Client: The target is a DinB family protein from Cryobacterium: MMHSQRDLLLGLHAEIEGKRRQLLALDPSEFWSSKSQRAYSGCVADIVQHLDVVLHYLHEALASVRSQIYLEEELCPA

The starting minibinder is: NEELLRYFKKIIKPLPALPDSMGGFIKEVEKELKEKEKSKGKSKKGRKEVLKMLLHPMEFAEILIEIREIFFKRIDELIEESKR

Computed backbone of the complex, before any changes:
Amino acid sequence: MMHSQRDLLLGLHAEIEGKRRQLLALDPSEFWSSKSQRAYSGCVADIVQHLDVVLHYLHEALASVRSQIYLEEELCPA
Amino acid sequence: NEELLRYFKKIIKPLPALPDSMGGFIKEVEKELKEKEKSKGKSKKGRKEVLKMLLHPMEFAEILIEIREIFFKRIDELIEESKR
């Protein structure tokens, strides 16, 4: 059960981190007005901030799951 | 597991909202595209510029759609797994 939760959290962390990188790599077009470029940058910054909050809690949840797996394997070695 | 459920609740809380600034950005892009199409869309150079302006919003929208799909699908899977 804990291994399934770890694998799901790892997958989610990787997918969110990948999308965060994609967002930051996508620059606003030089053909846009300064107003549109500022609106885009503000929107990206807001989304990245939300993703960073998610990544933070995923990291803490992963640390908790990994600690529980470690304790279970120490108490019940095959 | 109570600790994992607490983390899931903290992860879920910020996820479903796209920022209000996304709506503002979409409106500015639509306004600017319409203005460019009216003034420059009839020439080859103007049409090329309008097409290039579309590439960034389309890629941006695809990334946002994928992010929402990840949130709704993966978070639901994590919630179900935590209940076992």

What is the site like?

Consultant: It is mostly helical, with hydrophobic residues such as the target's Leu23, Ile47 and Leu51, charged ones such as Glu15 and Lys19, and a loop carrying Trp32 and Ser33. All structures and binding changes here are computed predictions, not measurements.

Client: What about the binder's tyrosine 7 to serine with leucine 64 to tryptophan?

Consultant: The pair is predicted to be neutral. In helix 1, Ser7 keeps the target's Ala61 but loses Glu60. In helix 3, the bulkier Trp64 meets only Ile47, as leucine does. The start remains the running best.

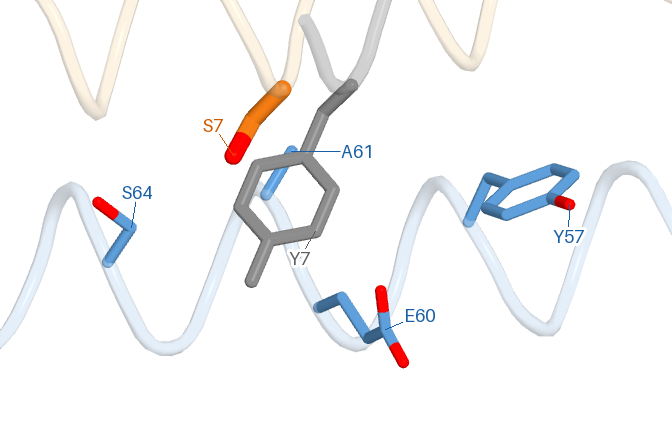
Tyrosine 7 to serine near Glu60 and Ala61, with the old side chain gray, the new orange and target residues blue. The close-ups each come from a single predicted structure, whose polar contacts are dashed; the text follows the consensus of the predictions, so the two can differ.

Client: Isoleucine 70 to phenylalanine with isoleucine 75 to methionine?

Consultant: The modelled interface deteriorates. Ile70 lies against the target's Glu15, Ile16 and Lys19, while Ile75 only grazes Leu12. A ring at 70 may crowd its neighbours, but the mutant cannot be placed reliably.

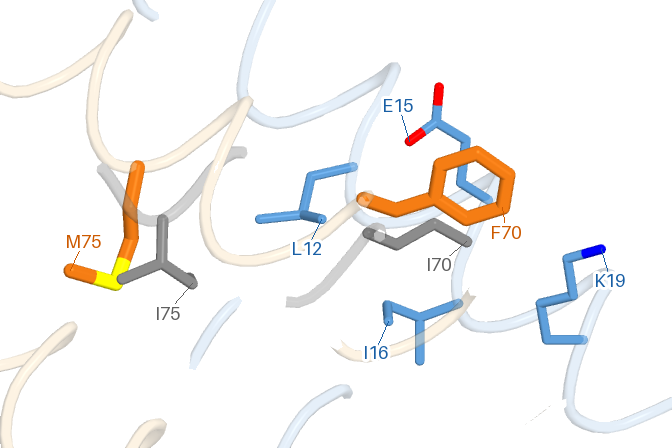
Isoleucine 70 to phenylalanine and isoleucine 75 to methionine near Leu12, Glu15, Ile16 and Lys19.

Client: Glutamate 32 to tyrosine with leucine 64 to alanine?

Consultant: This is predicted to be harmful. Glu32, in helix 2, hydrogen-bonds to the target's Ser33 and Ser36, and Leu64 covers Ile47. The new arrangement is uncertain, and losing either role could matter.

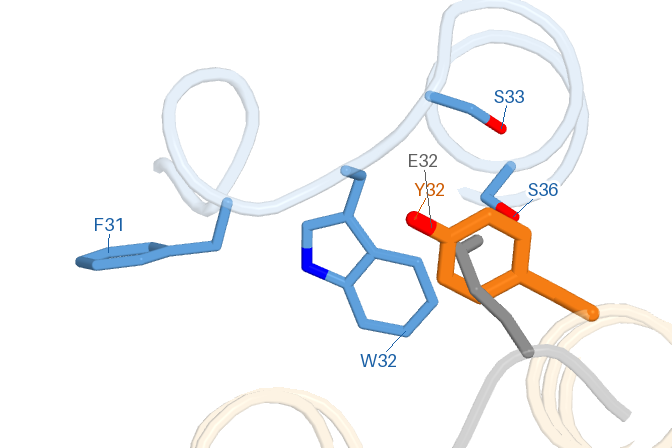
Glutamate 32 to tyrosine near Trp32, Ser33 and Ser36.

Client: Leucine 4 to isoleucine?

Consultant: It is predicted to be harmless, without a gain. Ile4 keeps the target's Val65 and lets go of Met2, suggesting that either hydrophobic shape serves at this end of helix 1.

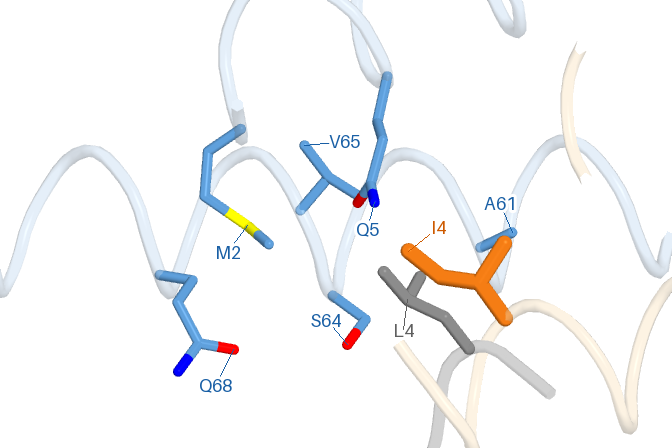
Leucine 4 to isoleucine near Met2 and Val65.

Client: Isoleucine 11 to valine with histidine 56 to glycine?

Consultant: The modelled interface holds level. The shorter Val11 retains the target's Tyr57 but not Leu58. Gly56 gives up histidine's hydrogen bond to the Asp27 backbone, while the binder's Met53 gains a backbone bond to Trp32, possibly compensating.

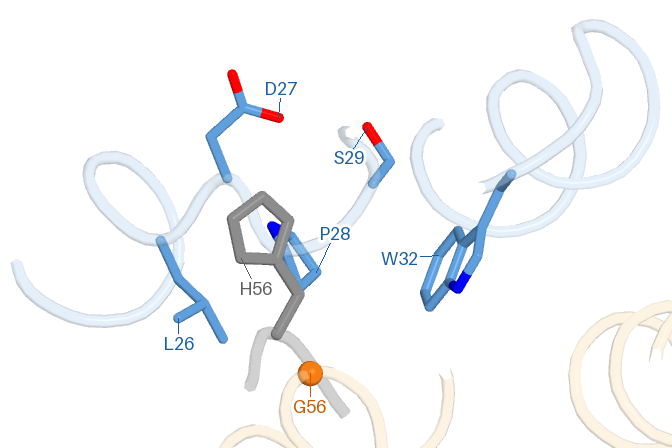
Histidine 56 to glycine near Asp27, Pro28, Ser29 and Trp32.

Client: Lysine 10 to aspartate with isoleucine 67 to lysine?

Consultant: Together they are predicted to weaken binding. Lys10 rests on the target's Tyr57, and Ile67 against Lys19 and Leu51. No dependable pose emerges, but a positive charge between a lysine and a leucine is a plausible problem.

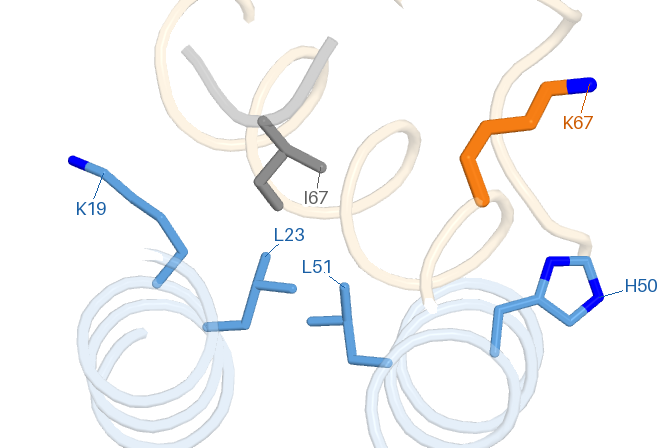
Isoleucine 67 to lysine, laid onto the earlier pose, near Lys19 and Leu51.

Client: Proline 19 to glutamine with phenylalanine 25 to tryptophan?

Consultant: This mutant is predicted to be neutral. The loop's Gln19 loses proline's contacts with the target's Asp46 and Ile47, while Trp25 preserves the aromatic packing against Ala39 and Tyr40. New contacts from the binder's Phe8 and Leu18 may offset the loss.

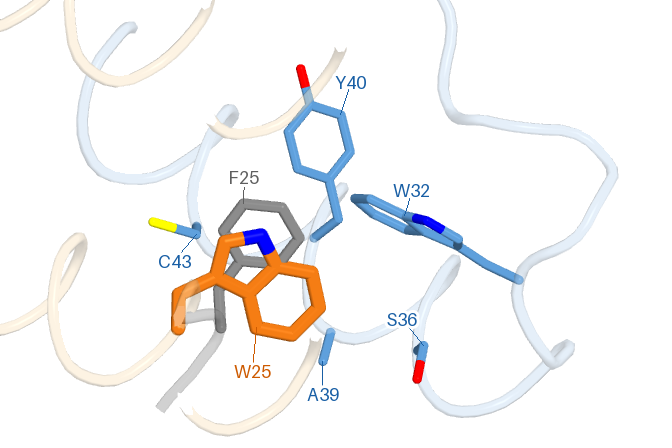
Phenylalanine 25 to tryptophan near Ala39 and Tyr40.

Client: Proline 14 to glutamate?

Consultant: The modelled interface improves. Proline touches only the target's Val53, whereas Glu14 also reaches Val54 and hydrogen-bonds to His50. Its length and polar tip probably suit this mixed patch, and removing proline may relax helix 1. This becomes the running best.

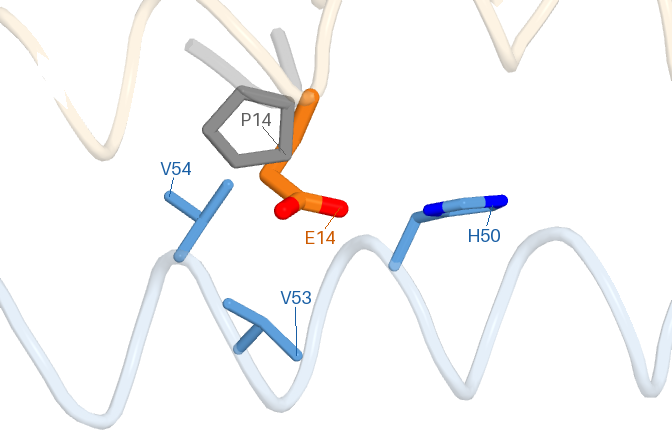
Proline 14 to glutamate near His50, Val53 and Val54.

Client: Phenylalanine 25 to lysine?

Consultant: That is predicted to be deleterious. In the running best, the ring sits among the target's Trp32, Ala39, Tyr40 and Cys43. Lysine's placement is unresolved, but a flexible, charged chain presumably replaces that broad hydrophobic face poorly.

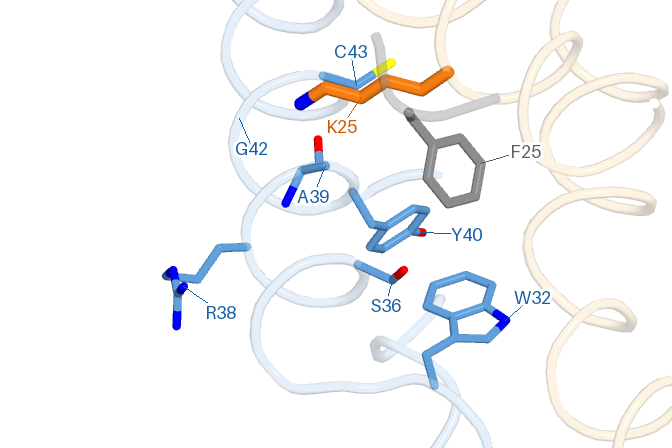
Phenylalanine 25 to lysine, laid onto the earlier pose, near Trp32, Ala39, Tyr40 and Cys43.

Client: Phenylalanine 60 to tyrosine?

Consultant: It is predicted to be harmful, leaving the pose in doubt. Phe60, in helix 3, nestles among the target's Leu23, Tyr40, Cys43, Val44 and Ile47. This largely nonpolar pocket may offer the added hydroxyl neither room nor a partner.

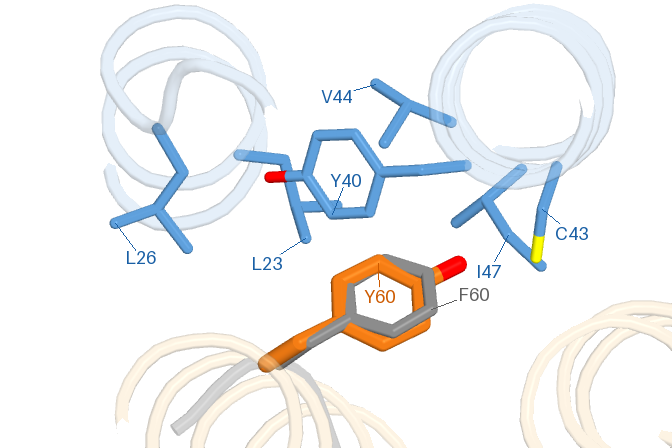
Phenylalanine 60 to tyrosine near Leu23, Tyr40, Cys43, Val44 and Ile47.

Client: Isoleucine 67 to alanine?

Consultant: The modelled interface deteriorates sharply, with no trustworthy pose. A methyl group probably cannot span the target's Leu51 and the carbon chain of Lys19. With the earlier lysine mutant, this suggests that position 67 needs nonpolar bulk.

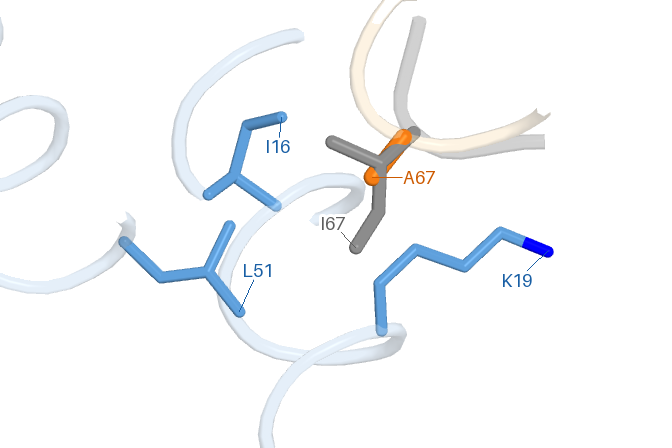
Isoleucine 67 to alanine near Ile16, Lys19 and Leu51.

Client: Glutamate 32 to leucine?

Consultant: This is predicted to weaken binding. The new geometry is unclear, but leucine cannot reproduce glutamate's hydrogen bonds to the target's Ser36 and to the side chain and backbone of Ser33. Losing that network could also explain the tyrosine mutant.

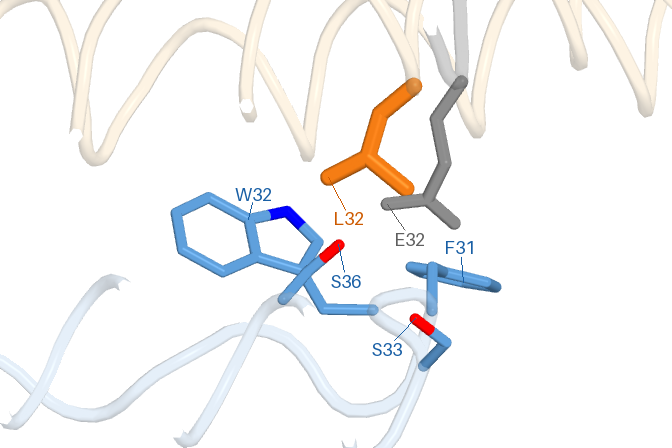
Glutamate 32 to leucine near Trp32, Ser33 and Ser36.

Client: Phenylalanine 25 to tryptophan together with glutamate 32 to leucine?

Consultant: The combination is predicted to be deleterious, and its pose is unreliable. Leu32 again removes the bonds to the target's serines, which may suffice as an explanation. A larger ring beside Ala39 and Tyr40 brings no rescue.

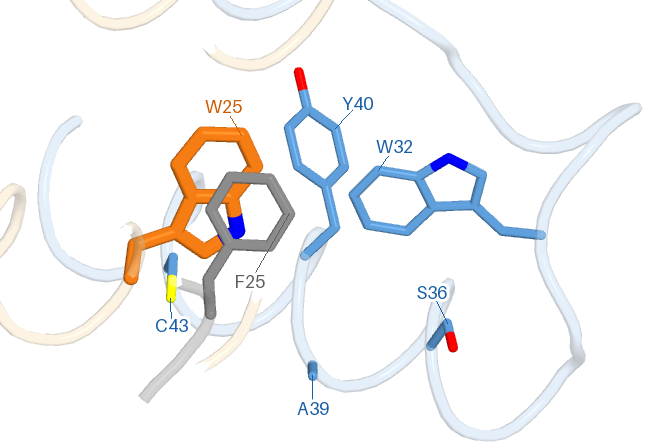
Phenylalanine 25 to tryptophan near Trp32, Ala39 and Tyr40.

Client: Lysine 52 to asparagine with proline 57 to arginine?

Consultant: These are predicted to strengthen binding greatly. Asn52 keeps lysine's contact with the target's Phe31 and adds a hydrogen bond to Ser29. Arg57 only brushes Trp32, where proline sits snugly, but the binder's Val29 and Leu33 now meet that ring, and its Lys36 bonds to the Phe31 backbone. Removing proline from helix 3 may let the binder settle around this loop, though neither mutation can be credited alone. This is the new running best.

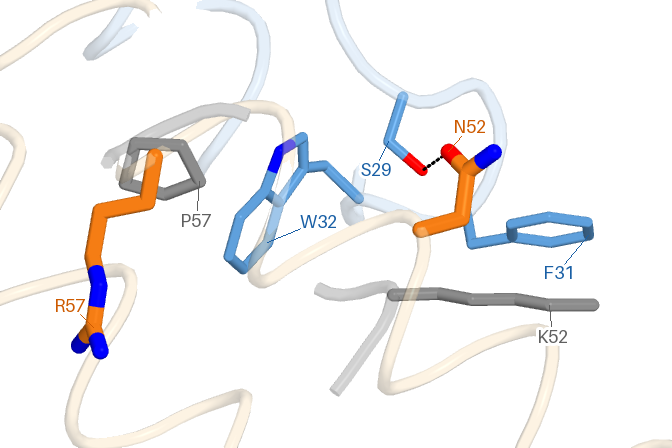
Lysine 52 to asparagine and proline 57 to arginine near Ser29, Phe31 and Trp32.

Client: Phenylalanine 60 to glutamate with isoleucine 70 to valine?

Consultant: The pair is predicted to be very harmful, and no convincing pose results. Glu60 would bring charge into the pocket by the target's Leu23 and Ile47, while Val70 offers less surface to Ile16. The charge seems the likelier cause, though the mutations are not separated.

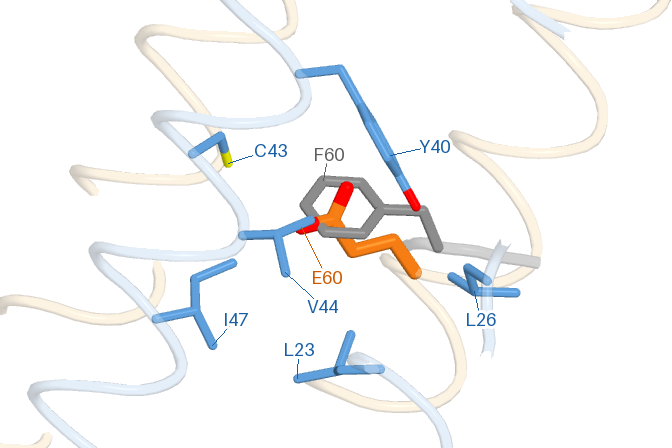
Phenylalanine 60 to glutamate near Leu23, Tyr40, Cys43 and Ile47.

Client: Glutamate 28 to serine with isoleucine 63 to alanine?

Consultant: The modelled interface deteriorates badly. Glu28 forms a salt bridge with the target's Lys35, and Ile63 leans on Gln22 and Leu23. The mutant's position is uncertain, but both replacements look too short for those roles, and serine has no charge.

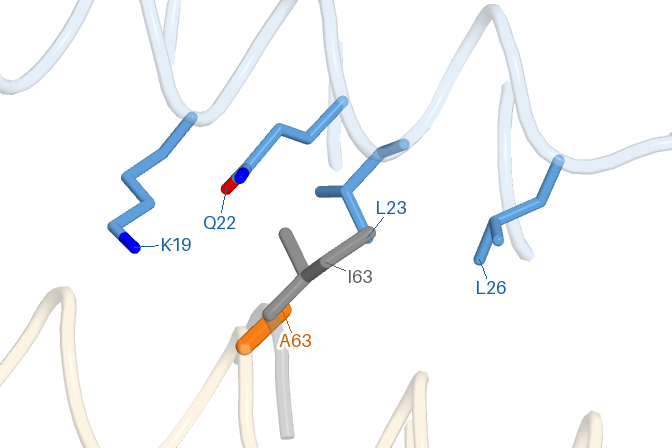
Isoleucine 63 to alanine near Gln22 and Leu23.

Client: Tyrosine 7 to asparagine with histidine 56 to glycine?

Consultant: This mutant is predicted to be beneficial. Asn7 keeps the target's Ala61 but drops Tyr57 and Glu60. Gly56 loses histidine's packing and its hydrogen bond to Trp32. Elsewhere, the binder's Pro19 regains Asp46 and Ile47, and Ser21 regains Cys43. The local contacts do not explain the gain, and Gly56 comes out neutral in its earlier pairing, so a broader reseating is only a possibility. Both mutations are carried forward.

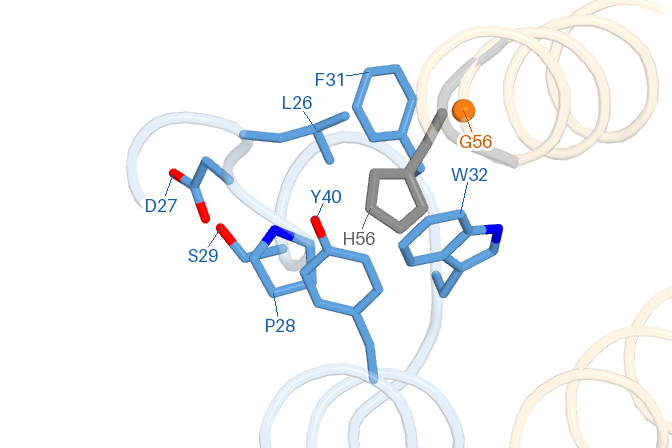
Histidine 56 to glycine near Leu26, Pro28, Trp32 and Tyr40.

Client: Which design is best overall?

Consultant: That last mutant, carrying Asn7, Glu14, Asn52, Gly56 and Arg57. Its interface is confidently modelled, and it is predicted to bind far better than the start: NEELLRNFKKIIKELPALPDSMGGFIKEVEKELKEKEKSKGKSKKGRKEVLNMLLGRMEFAEILIEIREIFFKRIDELIEESKR

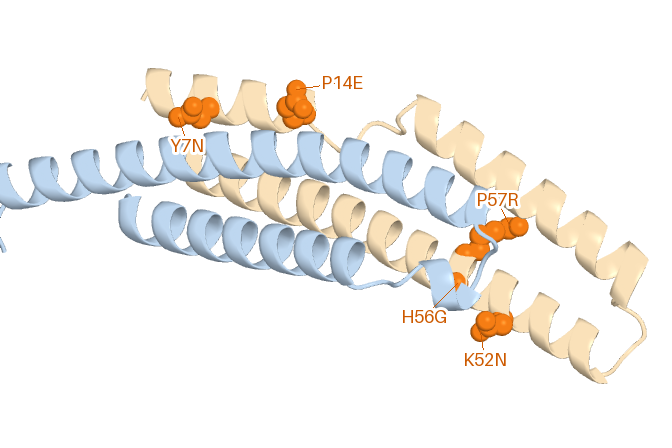
The final complex, with the target pale blue, the binder pale orange and side chains that differ from the start as orange spheres.

Client: So what does this target want from a binder?

Consultant: The predictions favor a hydrophobic core: the binder's Phe60 against the target's Leu23, Tyr40 and Ile47, nonpolar bulk at 67 against Lys19 and Leu51, and an aromatic ring at 25 against Ala39 and Tyr40. Ile63, Ile70 and Glu28 look worth keeping, though that evidence comes from paired mutations.

Around the core, they favor well-placed polar groups: Glu32 for the target's Ser33 and Ser36, and Glu14 for His50. By the target's loop, they favor Asn52 together with Arg57, with Asn52 bonding to the Glu30 backbone in the final model. Binder positions 7 and 56 can be small.

They disfavor a hydroxyl or charge at 60, shrinking or charging 67, lysine at 25, and trading Glu32 for a hydrophobic side chain.